Researcher: The binder is meant to cover a surface built mostly of beta strands on the single-stranded DNA-binding protein from Moraxella bovoculi.

The target sequence is: MINSIILVGRLGQDPELYSFKNGSFITKFSVATSRYWNDRYTGARIQETEWHHIVANHILAKIAFQDFKKGDLVYIEGSLHYKKYRNQQNVEMYYTEIQAKQIYSL

The starting design, a 68-residue minibinder, is: DLSREEIEELVEALLRVANRMAREGKSASARAPFRVAQQLAKQAEDDESSLRPTRKGGQKSLTIERRQ

Predicted starting complex, target first:
Amino acid sequence: MINSIILVGRLGQDPELYSFKNGSFITKFSVATSRYWNDRYTGARIQETEWHHIVANHILAKIAFQDFKKGDLVYIEGSLHYKKYRNQQNVEMYYTEIQAKQIYSL
Amino acid sequence: DLSREEIEELVEALLRVANRMAREGKSASARAPFRVAQQLAKQAEDDESSLRPTRKGGQKSLTIERRQ
């Protein structure tokens, strides 16, 4: 089974650090990727931007928090995770994240 | 919107990442950024040489949606 994501894109905001009682921490940030094409019927140039939520753990969290800033072009390799929880009305709520395995500024 | 110059700079940066991974003892991991660099360079070459519809160079990373 394979779950592997590679992104090259720009940070939307400075990374945010989250600390836990056991001394561990994570860093979260968003990476934008854009694609462009011309509408084949109108000829207009269209841009579509997608935002990816990245979570880096302990070692990568420190690197991201110290070295990444808003607007940086970055390389992210990781895995895609669908997160689910049920609210009090027993409704499934969905969100996604990419758990980073490799991060580099470009 | 990536110009040819921007694509070349990105390719060079990705090759630097691959070299950095190799120096860190992660030579197998370096294959991924190397392949992305090759695909970007090929897309730029194809756009220049062919009568493609106005498809821009790929902004999206190599994801599972694209067959590999």
């Amino acid at each position: 089974m394979i779950n592997s994501i590679i992104l090259v894109g720009r940070l939307g905001q400075d990374p945010e650090l989250y600390s836990f009682k056991n001394g561990s921490f994570i860093t979260k940030f968003s990476v934008a990727t854009s694609r462009y094409w011309n509408d084949r019927y109108t000829g207009a140039r269209i841009q579509e931007t997608e935002w990816h939520h990245i979570v880096a753990n302990h070692i990568l969290a420190k690197i991201a928090f110290q070295d990444f800033k808003k607007g940086d072009l970055v390389y992210i390799e990781g895995s895609l995770h669908y997160k689910k929880y049920r609210n009090q009305q027993n409704v499934e709520m969905y969100y996604t994240e990419i758990q980073a395995k490799q991060i580099y500024s470009l | 919107d990536l110009s040819r110059e921007e694509i070349e700079e990105l390719v060079e940066a990705l090759l630097r990442v691959a070299n950095r991974m190799a120096r860190e003892g992660k030579s197998a991991s370096a294959r991924a950024p190397f392949r992305v660099a090759q695909q970007l360079a090929k897309q730029a070459e194809d756009d220049e040489s062919s009568l493609r519809p106005t498809r821009k160079g790929g902004q999206k990373s190599l994801t599972i949606e694209r067959r590999q």

Modeller: The structures and outcomes here are all computational, so a prediction, not an assay, decides each verdict. Each variant is compared with the template, the best design so far. That is initially the starting design, which has no reliable predicted position on the target.

Researcher: What comes of glutamine in place of Arg20 and valine in place of Ala22, both in the binder's first helix?

Modeller: The pair is expected to help, and this variant becomes the template. The binder now settles on the target, with Gln20 against target Tyr104, while Val22 finds no consistent partner. A neutral amide may suit the aromatic ring, but neither swap can be credited separately.

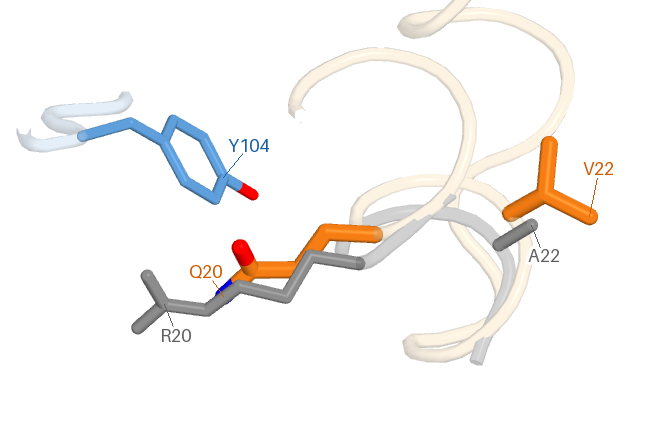
Glutamine in place of Arg20 and valine in place of Ala22 near target Tyr104, with old side chains gray, new ones orange and target residues blue. Only one of the repeated predictions is pictured each time, with dashes for its possible hydrogen bonds; some don't hold up in repeat predictions, and the text doesn't count them.

Researcher: And isoleucine in place of Leu14 with phenylalanine in place of Met21, in the same helix?

Modeller: This is expected to be a much weaker binder, so the template stays. Leu14 lies against target Tyr75 and Met21 against target Gln102 and Tyr104, but the variant cannot be placed reliably. A rigid ring may not fit where flexible methionine does, though either swap could be responsible.

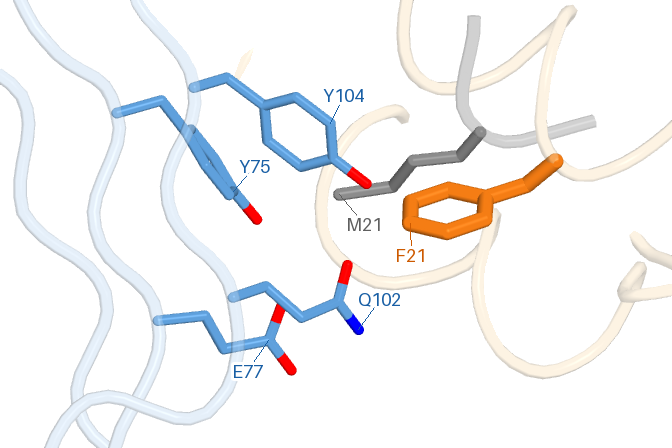
Phenylalanine in place of Met21, with target Tyr75, Glu77, Gln102 and Tyr104.

Researcher: What about alanine in place of Pro33, in the second helix?

Modeller: That swap is computed to be highly favorable and enters the template. Both residues touch target Tyr75, but the binder repositions. Its Asp1 gains a backbone hydrogen bond to target Tyr36, its Lys26 meets target Gln102, and its Ser29 hydrogen-bonds to target Glu77. Proline lacks the backbone NH that helices use, so alanine plausibly lets this helix form and sit better.

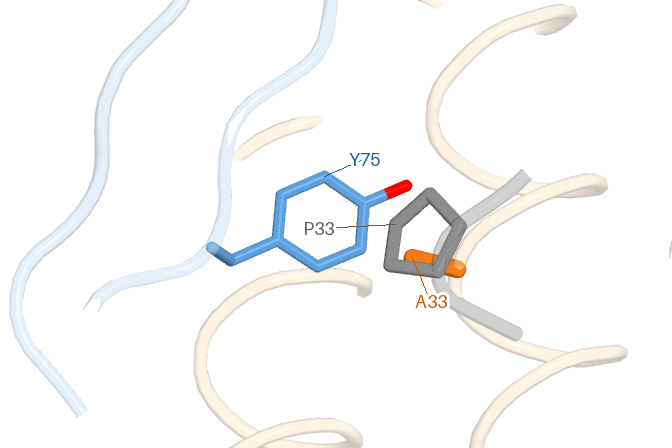
Alanine in place of Pro33, with target Tyr75.

Researcher: How does lysine in place of Leu10, in the first helix, fare?

Modeller: It is predicted to be very harmful and is dropped. Leu10 rests on target Val8, and with lysine the binding arrangement becomes uncertain. The likely reason is that a charged group is costly to bury against a hydrophobic side chain.

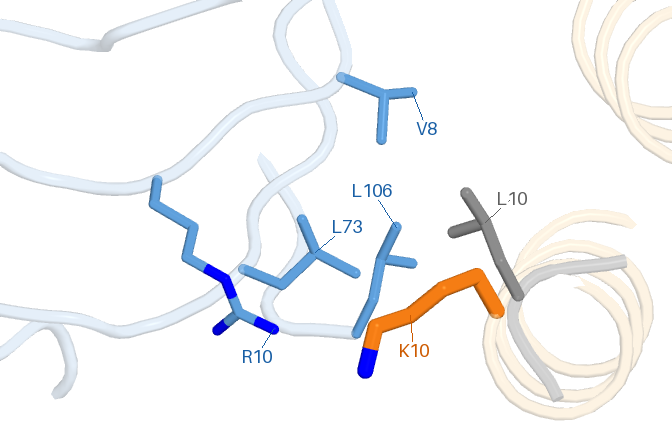
Lysine in place of Leu10, with target Val8, Arg10, Leu73 and Leu106.

Researcher: Suppose the binder has proline in place of Gln20 and aspartate in place of Glu45.

Modeller: Together they are expected to hurt badly, and neither is kept. Gln20 lies on target Tyr104, whereas the binder's Glu45, in the second helix, has no regular partner. The variant has no dependable placement. Proline distorting the first helix is the natural suspect, although aspartate also favors helices less than glutamate does.

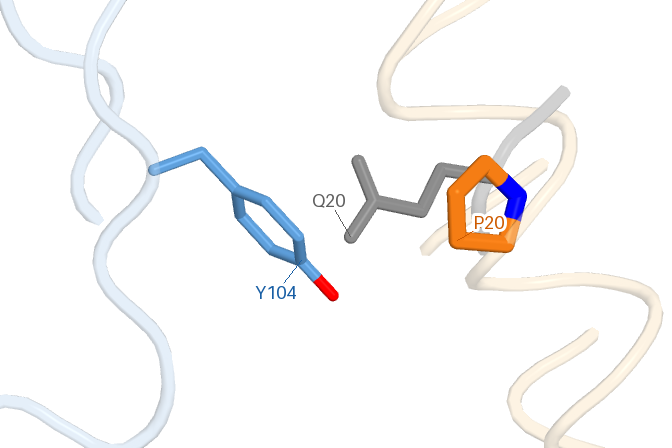
Proline in place of Gln20, with target Tyr104.

Researcher: What happens with arginine in place of Leu14 and glutamate in place of Arg66?

Modeller: The result is computed to be strongly unfavorable, leaving the template as it is. Leu14 sits against target Tyr75 and Leu106, and Arg66, in the binder's tail, grazes target Glu48, Glu50 and Trp51. No clear complex emerges after the swaps. Either could explain that, since one puts charge on a hydrophobic patch and the other brings an acid near acids.

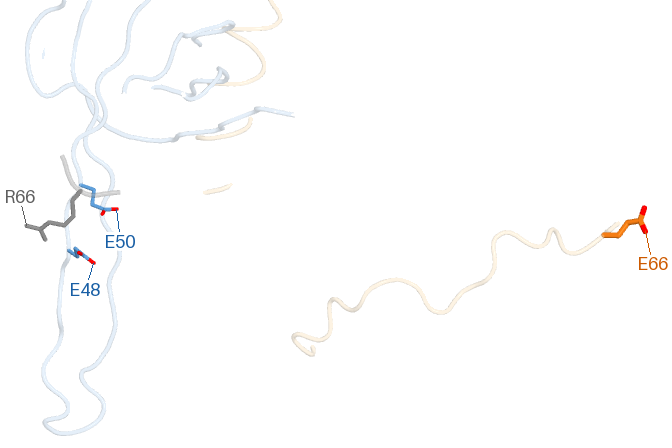
Glutamate in place of Arg66, with the variant laid onto the earlier design's pose beside target Glu48 and Glu50.

Researcher: And methionine in place of Leu2 with arginine in place of Lys56, both in loops?

Modeller: This variant is expected to be a stronger binder and takes over as the template. Neither position holds a lasting contact with the target before or after, so the contacts do not explain the gain.

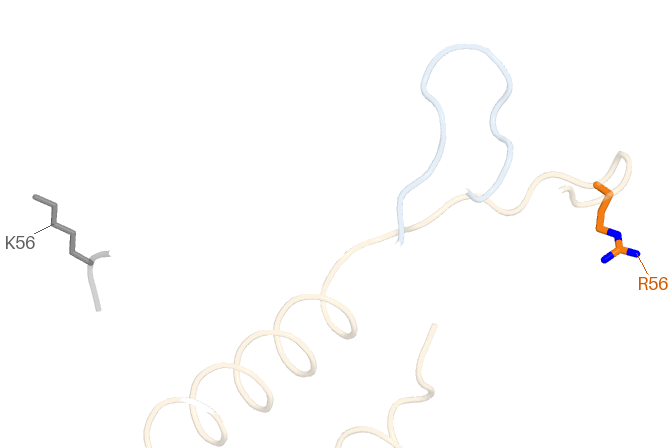
Arginine in place of Lys56, with the old binder laid onto the new pose and no target residue close enough to draw.

Researcher: What of aspartate in place of Asn19 and valine in place of Thr63?

Modeller: They are predicted to be harmful and are left behind. Position 19, in the first helix, stays clear of the target, while the tail loses Thr63's light touch on target Gln47. The binder moves, and its Ser29 gains a hydrogen bond to target Gln102. These small differences do not identify a cause.

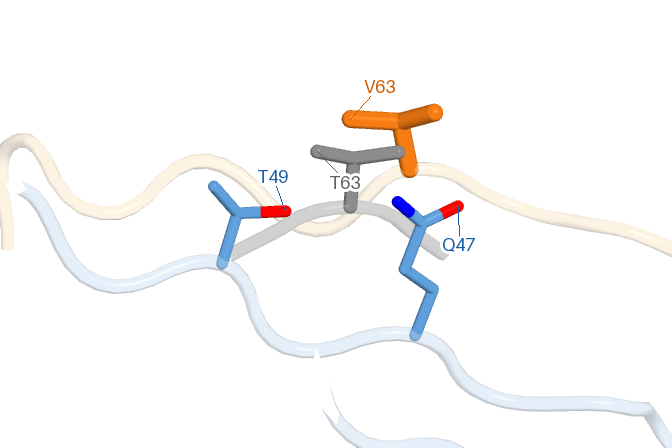
Valine in place of Thr63, with target Gln47 and Thr49.

Researcher: How about serine in place of Ala32 and phenylalanine in place of Asp47, both in the second helix?

Modeller: The combination is expected to hurt, so the template stands. Ser32 brushes target Ile6 and Tyr75 as alanine does, and Phe47 reaches target Arg45, where aspartate has no partner. The binder shifts, adding contacts from its Leu10 to target Leu73 and Leu106 and from its Ser29 to target Gln102. A hydroxyl beside hydrophobic residues may carry a cost, but that is unproven. More contacts need not mean a better design.

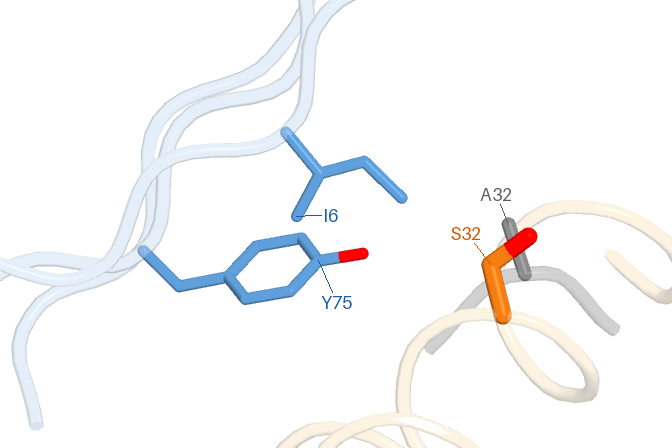
Serine in place of Ala32, with target Ile6 and Tyr75.

Researcher: What does isoleucine in place of Asp1, at the binder's N-terminus, do?

Modeller: That swap is computed to be unfavorable and is not adopted. Asp1 lies against target Tyr36, makes a backbone hydrogen bond to it, and forms a salt bridge with target Arg45. Isoleucine keeps none of this, and the binder shifts, again linking its Ser29 to target Gln102. The acid probably helps hold this end in place.

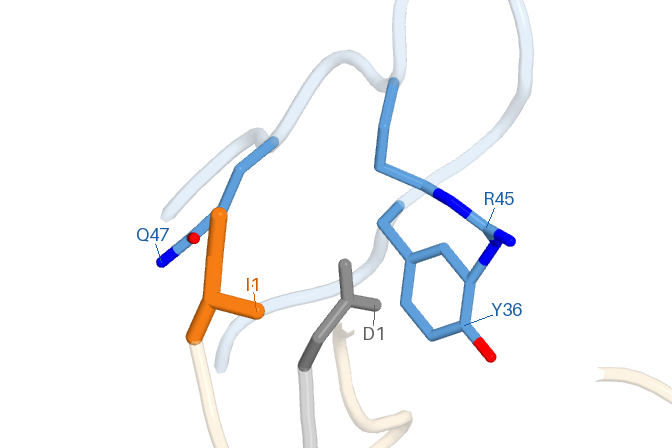
Isoleucine in place of Asp1, with target Tyr36, Arg45 and Gln47.

Researcher: And tryptophan in place of Asp1 with glutamate in place of Val17?

Modeller: A far weaker binder is expected, and both swaps are discarded. The variant has no trustworthy position on the target. Tryptophan cannot make the salt bridge to target Arg45, and glutamate puts a charge where Val17, in the first helix, meets target Tyr104 and Leu106. Both probably contribute, in unknown shares.

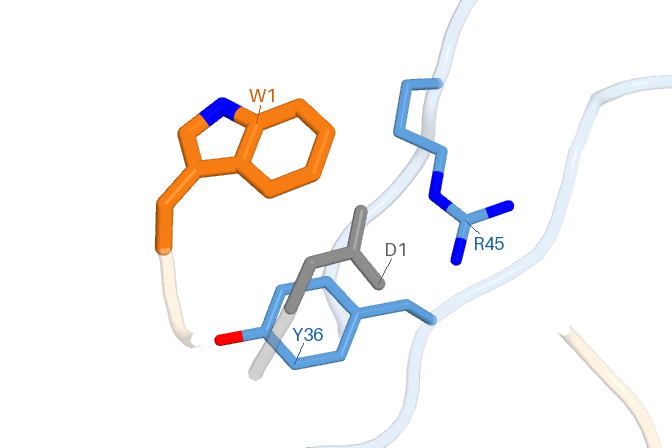
Tryptophan in place of Asp1, with the variant laid onto the earlier design's pose beside target Tyr36 and Arg45.

Researcher: What follows from alanine in place of Arg35 and lysine in place of Leu62?

Modeller: These are predicted to be harmless but no better, so the template is unchanged. Position 35, in the second helix, engages nothing on the target either way. In the tail, Lys62 keeps leucine's backbone hydrogen bond with target Gln47, adds backbone pairing with target Arg45 and leans on target Ile46. The binder's Ser29 also bonds to target Gln102. None of this brings a net gain.

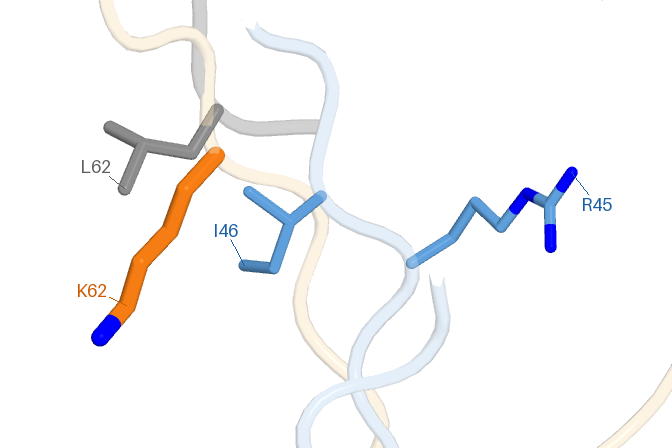
Lysine in place of Leu62, with target Arg45 and Ile46.

Researcher: How does glutamate in place of Gln38, in the second helix, compare?

Modeller: It is computed to be neutral and is not carried forward. Neither side chain makes a persistent contact with the target, which may be why the added charge is tolerated.

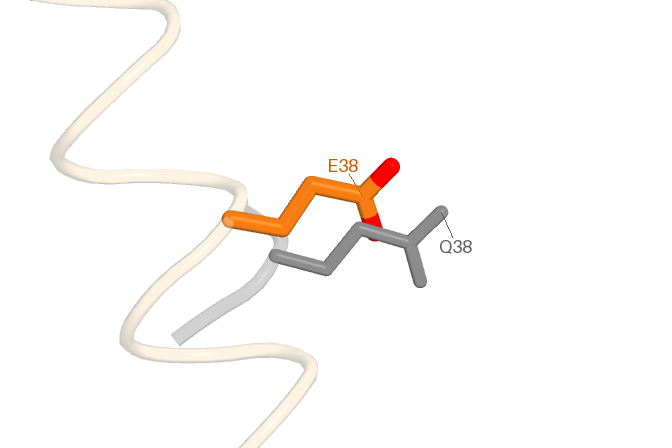
Glutamate in place of Gln38, with no target residue close enough to draw.

Researcher: And lysine in place of Ala13 with lysine in place of Arg67?

Modeller: Little difference is expected, and the template remains. Lys13, in the first helix, keeps alanine's contact with target Leu106 and adds a hydrogen bond to its backbone. Position 67, in the tail, stays unengaged. The binder moves, and its Ser29 again reaches target Gln102. Unlike lysine at position 10, this one has a polar partner, which may explain the tolerance.

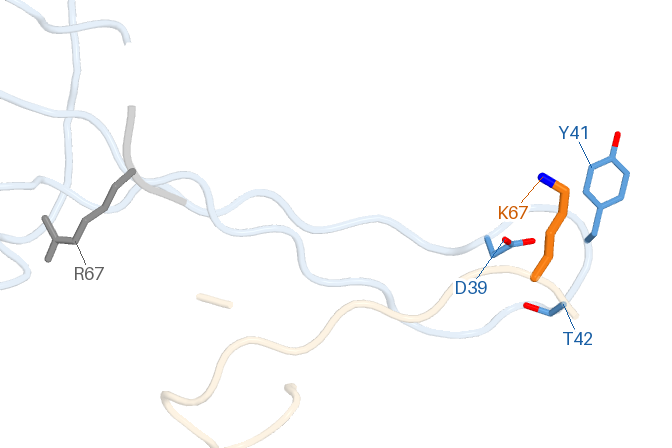
Lysine in place of Arg67, with the old binder laid onto the new pose near target Asp39, Tyr41 and Thr42.

Researcher: What about glutamate in place of Ser61 and glutamine in place of Ile64, both in the tail?

Modeller: The pair is predicted to be harmless, with no gain to make it the template. As the binder shifts, it loses Ser61's faint contact with target Arg45 and Ile64's backbone hydrogen bonds with target Gln47 and Thr49. These tail contacts appear dispensable.

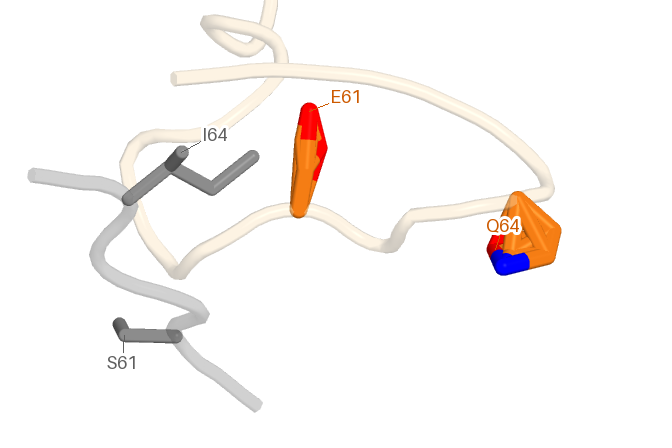
Glutamine in place of Ile64 and glutamate in place of Ser61, with the old binder laid onto the new pose and no target residue close enough to draw.

Researcher: And isoleucine in place of Leu14 with tyrosine in place of Glu65?

Modeller: This pairing is expected to help and becomes the template. Ile14 keeps leucine's contacts with target Tyr75 and Leu106. In the tail, Tyr65 gives up glutamate's hydrogen bond and contact with target Trp51. The binder shifts and its Ser29 bonds to target Gln102, but weaker variants share that bond, so the contacts leave the gain unexplained. Isoleucine's fit here points to Phe21 as the earlier problem, although that template was different.

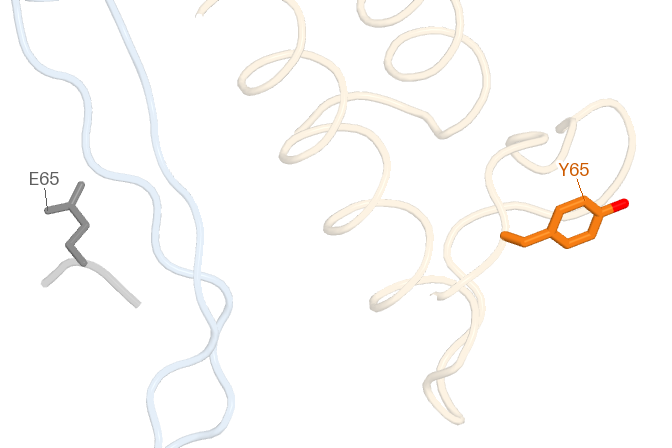
Tyrosine in place of Glu65, with the old binder laid onto the new pose and no target residue close enough to draw.

Researcher: Which design is best overall?

Modeller: That last template, which carries Met2, Ile14, Gln20, Val22, Ala33, Arg56 and Tyr65. It is computed to be far better than the start, with a confidently predicted interface.

Its sequence is: DMSREEIEELVEAILRVANQMVREGKSASARAAFRVAQQLAKQAEDDESSLRPTRRGGQKSLTIYRRQ

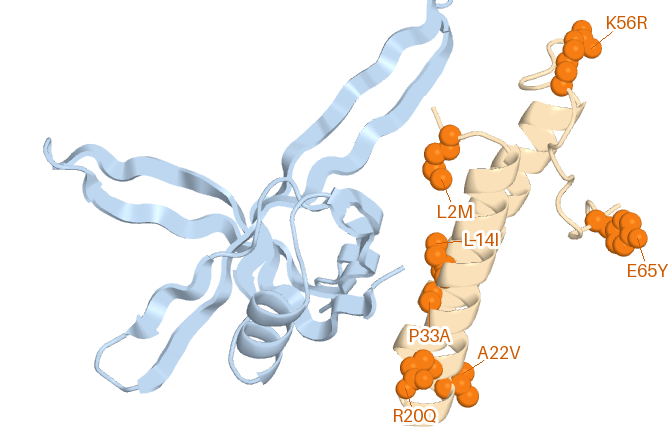
The whole final complex, with the target pale blue, the binder pale orange and side chains that differ from the start as orange spheres.

Researcher: So what does this target want from a binder?

Modeller: The predictions favor hydrophobic side chains from two helices over target Ile6, Val8, Tyr75, Tyr104 and Leu106. The binder's first helix supplies Leu10, Ala13, Ile14, Val17 and flexible Met21, and its second supplies small Ala33 and Val36. Polar binder residues complete the interface: Gln20 and Glu24 at target Tyr104, Lys26 at target Gln102, and Ser29 at target Glu77 and Gln102. The acid of Asp1 pairs with target Arg45, beside target Tyr36.

The clearest things to avoid, each seen in a single swap, are proline at binder position 33, lysine at 10 and loss of the acid at 1. Paired swaps also cast doubt on charge at 14 or 17, proline at 20 and an aromatic ring at 21. The tail's contacts seem to matter less than keeping both helices intact and their hydrophobic face on the target's strands.